The target is large ribosomal subunit protein mL53 from Unionidae: MSLKIKQAIGTLLQTFHLRAIKNFKFSFDPYGNNTRSVRDMVFHMHSPRILQTNQNCSMKVNVMSDKSEPRIDITFVDGHKVLFKTENLTTLDILQRLKTFNAEKDPKKDENAAEAVAATKKGKIARKK

The starting binder is a nanobody, numbered sequentially rather than by an antibody scheme: EVQLVESGGGLVQAGGSLRLSCAASGRTFSIIDVGWFRQAPGKERTFVARINFDDDSTYYADSVKGRFTISRDNAKNTVYLQMNSLKPEDTAIYYCAAAEFSRHGRINVYWGQGTQVTVSS

Predicted starting complex, target first:
């Protein structure tokens, strides 16, 4: 995996959140082929920082037969369901698609906008950090 | 880390039976699945049977269904492969493998050293 791809994955993970996600299910044969991206996603989604973004998000690792294709099933809090057939998807592909869904469905986006407006109305903007 | 040691292989006549054992040590509480694989000379390693540690569900290759049974002893961290009605085509080195789900979210696979099974006609 190239340094550029590793850096892109890292950037996506820094701001990744589970706030819009109700349920993650990872299904794959751990002894099988073409499971690198689903195993990477299991690892990344179980990091303490990401888990803390939604303690109500259900995570299940489902070990499948050797004939099973690897997949990730996601149910969002609004009821929308997404399936990734991961044998031909990279970790970067999956994270990029999830970033888009998360941005559209984030329950805190209206709260964040209201906080930004309140901050500007007080006439003081924190420099950075 | 998980260490696996196979035992129980040997020479047996066609139609006979053997029981293989796979003893696990180390971080055995993190094991989520154990499987048996086999490799005949000059061939690739192929799946034989496996057991899921969450619900004890089992899965078998078509070539061994009805003849082989995978089971485990919860008290001993040991998985067994009971092989009945053995055929010369079952001759291979048999390996056990374990899938571990570590507390930092990695899925790791560990392999034993293998045990030889030879079925004479």
């Amino acid at each position: 995996m190239s340094l550029k791809i590793k850096q892109a994955i890292g950037t996506l993970l820094q701001t990744f959140h589970l706030r819009a996600i109700k349920n993650f299910k990872f299904s794959f044969d751990p002894y099988g082929n073409n499971t690198r991206s689903v195993r990477d996603m299991v690892f990344h989604m179980h990091s303490p920082r990401i888990l803390q973004t939604n303690q109500n998000c259900s995570m299940k690792v489902n070990v499948m037969s050797d004939k099973s294709e690897p997949r990730i099933d996601i149910t969002f809090v609004d009821g929308h369901k997404v399936l990734f057939k991961t044998e031909n998807l990279t970790t970067l592909d999956i994270l990029q698609r999830l970033k888009t869904f998360n941005a559209e469905k984030d329950p805190k986006k209206d709260e964040n906008a209201a906080e930004a407006v309140a901050a500007t109305k007080k006439g003081k903007i924190a420099r950075k950090k | 880390e998980v260490q696996l040691v196979e035992s129980g292989g040997g020479l047996v006549q066609a139609g006979g039976s053997l029981r293989l054992s796979c003893a696990a040590s180390g971080r055995t509480f993190s094991i989520i699945d154990v499987g048996w694989f086999r490799q005949a000379p000059g061939k690739e390693r192929t799946f034989v049977a496996r057991i899921n540690f969450d619900d004890d569900s089992t899965y078998y290759a078509d070539s061994v269904k009805g003849r082989f049974t995978i089971s485990r002893d919860n008290a001993k961290n040991t998985v067994y492969l009971q092989m009945n009605s053995l055929k010369p085509e079952d001759t291979a080195i048999y390996y056990c493998a374990a899938a571990e789900f570590s507390r930092h979210g990695r899925i790791n696979v560990y392999w034993g050293q293998g045990t030889q099974v030879t079925v004479s006609s």

The site on the target combines a helix face (Arg39, Val42, Phe43, His46), strand residues (Phe28, Lys60, Val61, Val63) and two loop stretches, Asp29 to Tyr31 and Met64 to Asp66. All structures and binding effects here are computed, not measured, and may be mistaken. Each trial is compared with the parent sequence, the best design up to that point.

Trial 1 changes alanine 97 to proline, which is predicted to be strongly unfavorable. Ala97, at the base of CDR3, rests against the target's Tyr31, and the variant cannot be placed reliably on the target. Proline lacks an amide hydrogen and restricts the backbone, so it may distort the strand supporting this contact.

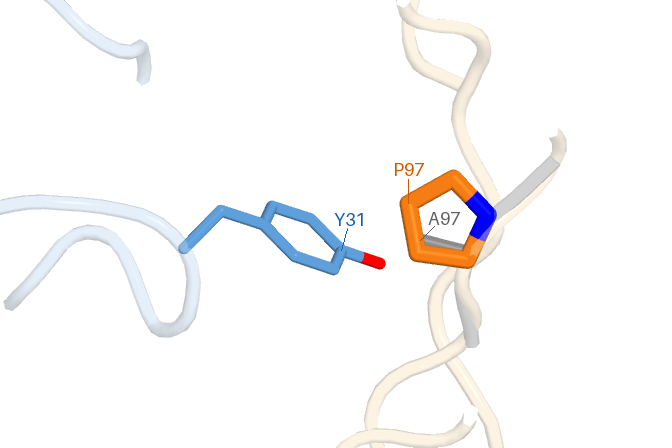
Alanine 97 to proline, overlaid on the parent's pose near Tyr31, with the old side chain gray, the new one orange and target residues blue. In every panel, a dashed line is a polar contact in that particular model; the text counts only contacts that most of the models share.

In trial 2, aspartate 54 to glutamate in CDR2 is expected to benefit binding. Neither residue holds a consistent target contact here, and the binder's Phe47 loses its contact with the target's Asp66. Glutamate carries the same charge farther out, but the contacts do not explain the gain. Glu54 joins the parent sequence.

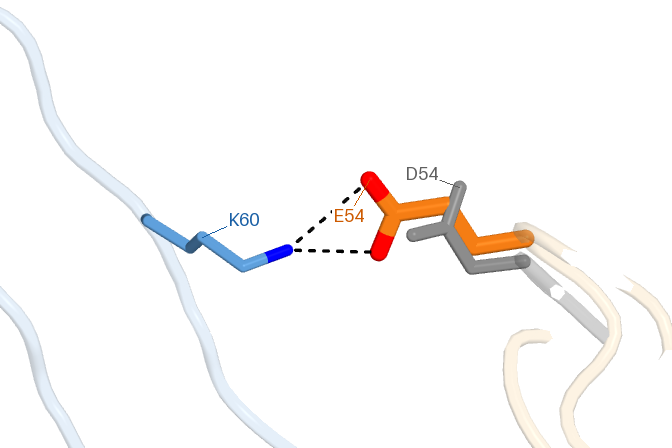
Aspartate 54 to glutamate, with the target's Lys60.

With valine 109 to phenylalanine in trial 3, the modelled complex appears far less stable than the parent's. Val109 in CDR3 lies against the target's Pro30 and Tyr31, and the variant finds no dependable binding position. A space suited to compact valine probably cannot take an aromatic ring.

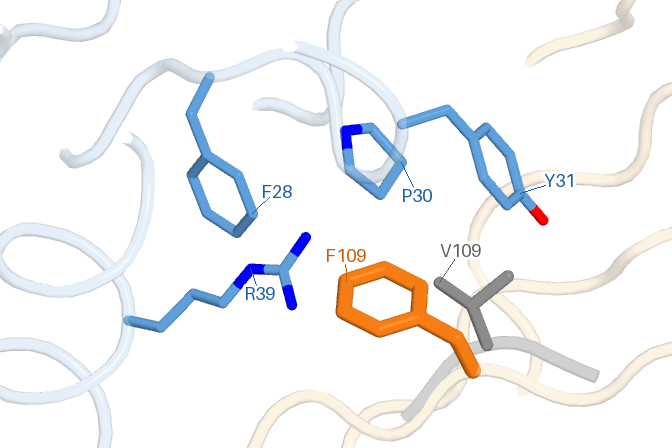
Valine 109 to phenylalanine, with the target's Phe28, Pro30, Tyr31 and Arg39.

Trial 4 combines asparagine 52 to alanine, glycine 105 to lysine and arginine 106 to glutamate, giving a worse predicted binder. In CDR2, Ala52 gives up a faint contact with the target's Val63. In CDR3, Lys105 settles against the target's Phe43 and His46, which glycine only grazed, and Glu106 still meets Phe43. Lost flexibility or the reversed charge could outweigh the added packing, but the mutations cannot be judged separately.

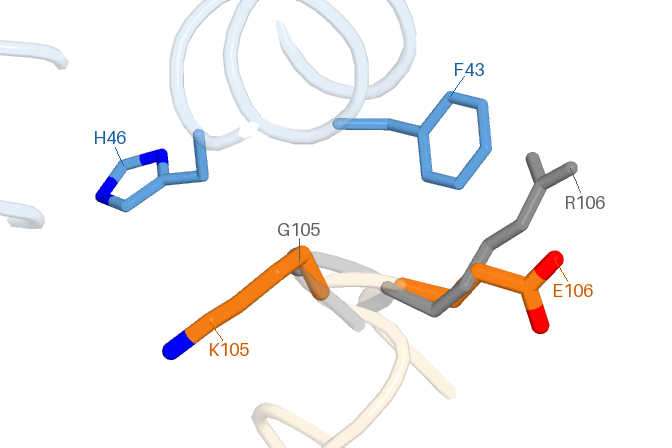
Glycine 105 to lysine and arginine 106 to glutamate, with the target's Phe43 and His46.

Trial 5 brings together arginine 50 to phenylalanine, tyrosine 59 to glycine and phenylalanine 101 to tryptophan, and the prediction is very unfavorable. In the parent's CDR2, Arg50 forms a salt bridge with the target's Asp29, hydrogen-bonds to the Met64 backbone and lies against Tyr31 and Ser65, while Tyr59 also covers Ser65. Phe101 in CDR3 touches the target's Val42, His46 and Val61. The variant has no clear pose. Phenylalanine cannot supply arginine's polar bonds, although any of the mutations may contribute.

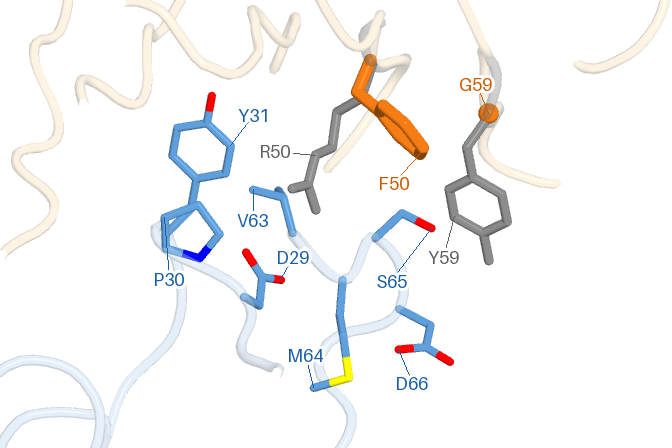
Arginine 50 to phenylalanine and tyrosine 59 to glycine, overlaid on the parent's pose beside the target's Asp29 to Tyr31 and Val63 to Asp66.

In trial 6, aspartate 33 to asparagine, phenylalanine 101 to isoleucine and isoleucine 107 to valine are together highly detrimental to predicted binding. Asp33 in CDR1 hydrogen-bonds to the target's Tyr31 through both backbone and side chain and touches Val63, while Ile107 in CDR3 sits against the target's Phe28 and Arg39. The variant's placement is uncertain. It removes a charge and shrinks both hydrophobic side chains, so the cause remains open.

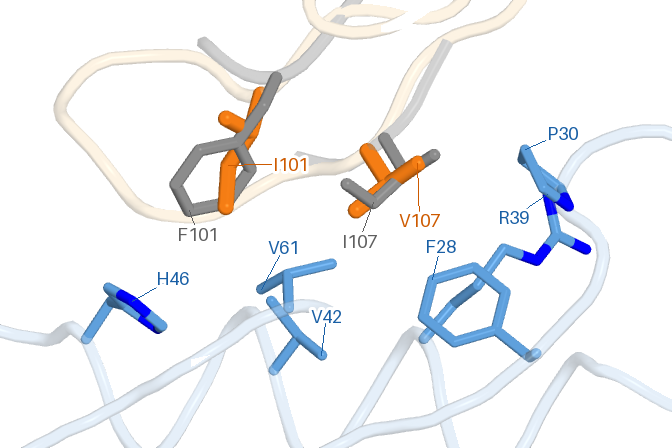
Isoleucine 107 to valine and phenylalanine 101 to isoleucine, with the target's Phe28, Pro30, Arg39, Val42, His46 and Val61.

Carrying arginine 50 to histidine, the complex in trial 7 is computed to be much less stable than the parent's. No trustworthy pose emerges. Histidine is shorter and mostly uncharged, so it probably cannot bridge the target's Asp29 and Met64 backbone as arginine does.

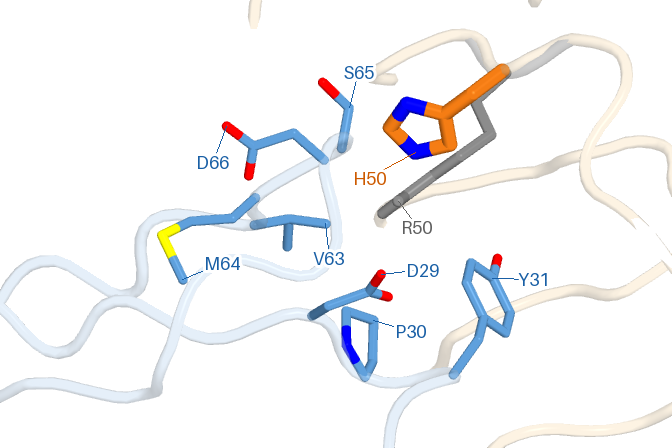
Arginine 50 to histidine, overlaid on the parent's pose near the target's Asp29, Tyr31, Met64 and Ser65.

Trial 8, phenylalanine 101 to lysine, gives a far worse predicted binder. The ring's packing against the target's Val42, His46 and Val61 gives way to an unresolved interface. This patch is largely nonpolar and likely offers little to repay burying a charge.

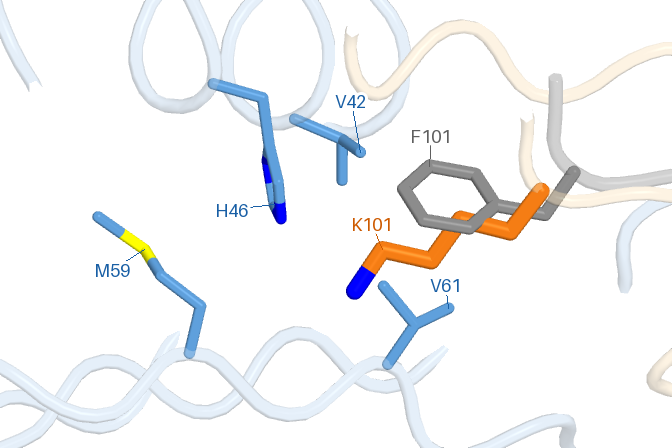
Phenylalanine 101 to lysine, with the target's Val42, His46, Met59 and Val61.

Trial 9 changes arginine 50 to asparagine and is predicted to be strongly unfavorable. Again the binder has no reliable placement. Asparagine can donate hydrogen bonds but lacks the reach and charge to pair with the target's Asp29. Together with histidine, it suggests that polarity alone is insufficient here.

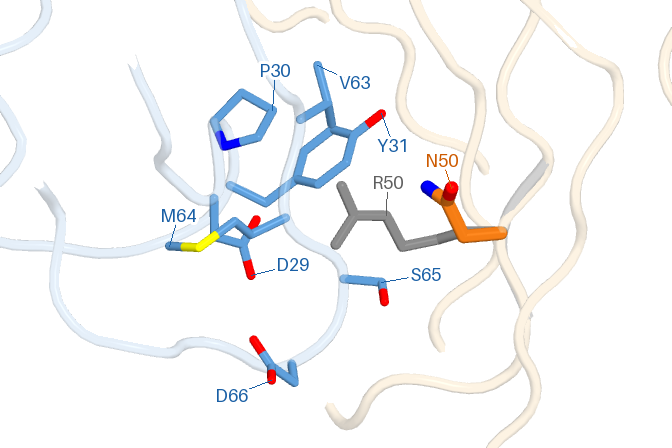
Arginine 50 to asparagine, overlaid on the parent's pose near the target's Asp29, Tyr31, Met64 and Ser65.

For predicted binding, phenylalanine 101 to leucine in trial 10 is beneficial. Leucine keeps the contact with the target's Val61 but drops Val42 and His46, and the binder's Arg50 gains contact with the target's Val63. A smaller side chain that remains hydrophobic may let the nanobody seat more comfortably, despite touching less. Leu101 is carried forward.

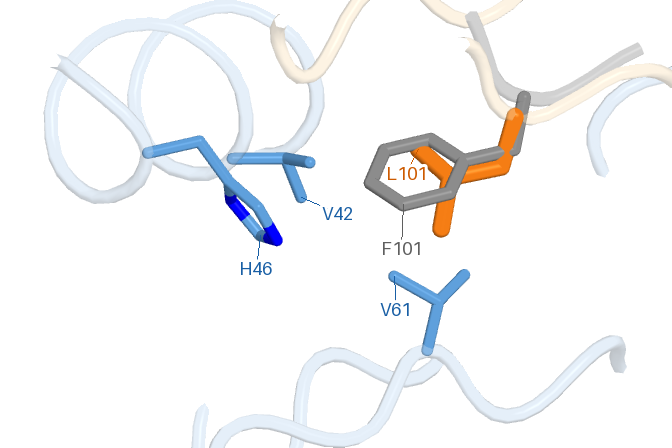
Phenylalanine 101 to leucine, with the target's Val42, His46 and Val61.

With serine 102 to aspartate in trial 11, the modelled complex appears about as stable as the parent's. Neither side chain at this CDR3 position engages the target consistently, so the added charge probably faces solvent. Ser102 stays.

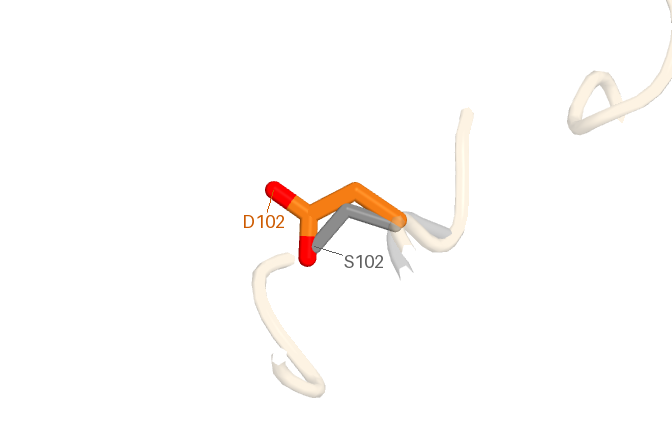
Serine 102 to aspartate, with no target residue near enough to show.

Trial 12, arginine 106 to tyrosine, yields a much worse predicted binder. Both residues lie against the target's Phe43, so the contacts do not account for the drop. Arginine's positive charge may matter, perhaps through attraction to the aromatic face. That would also fit the loss in trial 4, which included glutamate here.

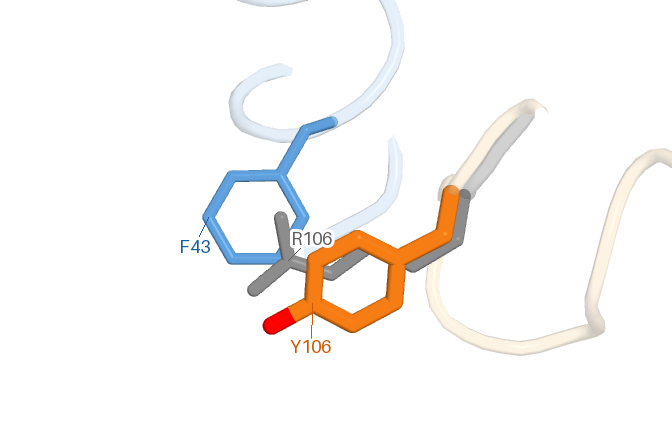
Arginine 106 to tyrosine, with the target's Phe43.

Trial 13 changes asparagine 52 to phenylalanine, with a very unfavorable computed result. Where asparagine only brushed the target's Val63, the ring presses against Val63 and Ser65. Elsewhere in the binder, Ala97 gains a backbone hydrogen bond to the target's Tyr31, but Arg50 loses its packing on Val63 and Ala99 its packing on Tyr31. The added bulk may shift the nanobody out of a better fit.

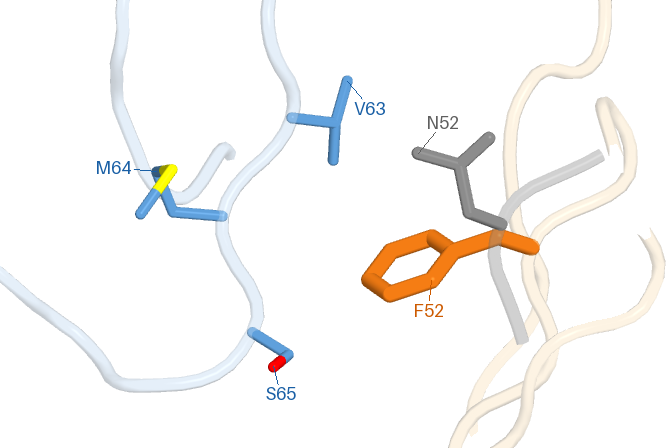
Asparagine 52 to phenylalanine, with the target's Val63, Met64 and Ser65.

In trial 14, tyrosine 59 to histidine is roughly neutral for predicted binding. The smaller ring no longer holds tyrosine's contact with the target's Ser65, which suggests that this contact contributes little. The parent keeps Tyr59.

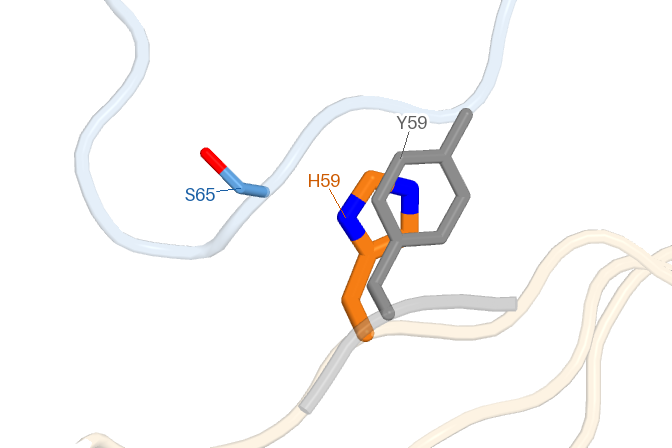
Tyrosine 59 to histidine, with the target's Ser65.

Carrying phenylalanine 29 to serine, phenylalanine 53 to glycine and histidine 104 to phenylalanine, the complex in trial 15 is predicted to be about as stable as the parent's. Positions 29 in CDR1 and 53 in CDR2 have no lasting target contact before or after. In CDR3, Phe104 skims the target's Phe43 and His46 just as histidine did. These positions seem peripheral, though opposing effects could cancel, and the parent is unchanged.

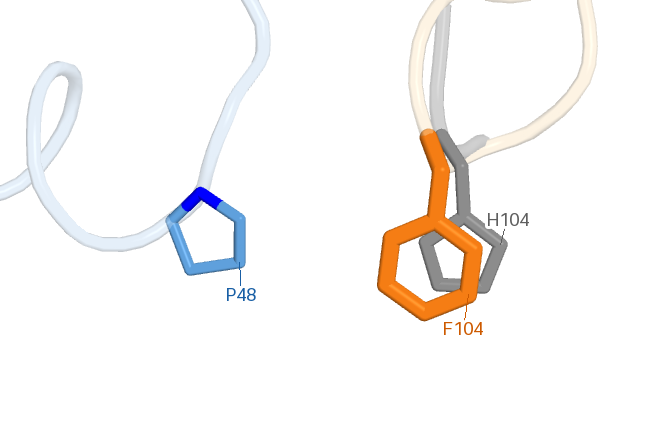
Histidine 104 to phenylalanine, with the target's Pro48.

Trial 16 combines phenylalanine 29 to serine, valine 34 to isoleucine and phenylalanine 53 to glycine, giving a better predicted binder. Ser29 and Gly53 remain without regular target contacts, and Ile34 in CDR1 only grazes the target's Tyr31, as valine did. The binder's Arg50 loses contact with the target's Val63, and its Val109 with Pro30, so the contacts do not explain the gain. Comparison with trial 15 hints at Ile34, but position 104 also differs and no mutation is isolated. All three are kept.

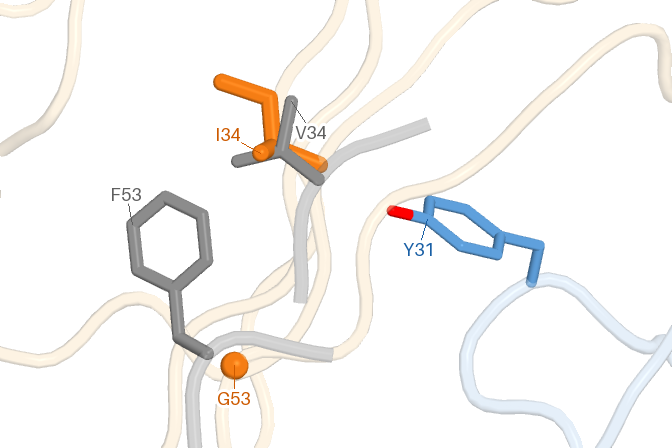
Valine 34 to isoleucine and phenylalanine 53 to glycine, with the target's Tyr31.

The best design carries Ser29, Ile34, Gly53, Glu54 and Leu101, and is predicted to bind far better than the start: EVQLVESGGGLVQAGGSLRLSCAASGRTSSIIDIGWFRQAPGKERTFVARINGEDDSTYYADSVKGRFTISRDNAKNTVYLQMNSLKPEDTAIYYCAAAELSRHGRINVYWGQGTQVTVSS

Its interface is modelled with confidence. In this model Glu54 forms a salt bridge with the target's Lys60, a possible reason for its earlier benefit, although the pairing was not consistent in trial 2.

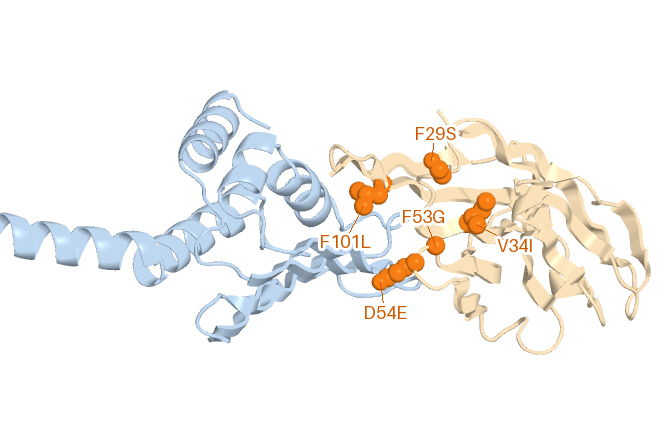
The whole final complex, with the target pale blue, the binder pale orange and side chains that differ from the start as orange spheres.

The predictions favor a binder that closely surrounds the target's Tyr31. Asp33 and the Ala99 backbone supply hydrogen bonds, while Phe37, Ala97, Val109 and Trp111 supply packing. Beside this center they favor a long, positively charged arginine at binder position 50, reaching the target's Asp29 and Met64 backbone, and glutamate at 54 near the target's Lys60. In CDR3 they favor a moderately sized hydrophobe, leucine, at 101 against the target's Val61, and arginine at 106 against Phe43. Ile107 covers the target's Phe28 and Arg39, though it is never varied alone.

The same predictions argue against proline at binder position 97, aromatic bulk at 52 or 109, lysine at 101, tyrosine at 106 and every tested replacement of Arg50. Positions 59 and 102 appear more forgiving. Throughout, a well-fitting side chain seems to count for more than one that simply touches more of the target.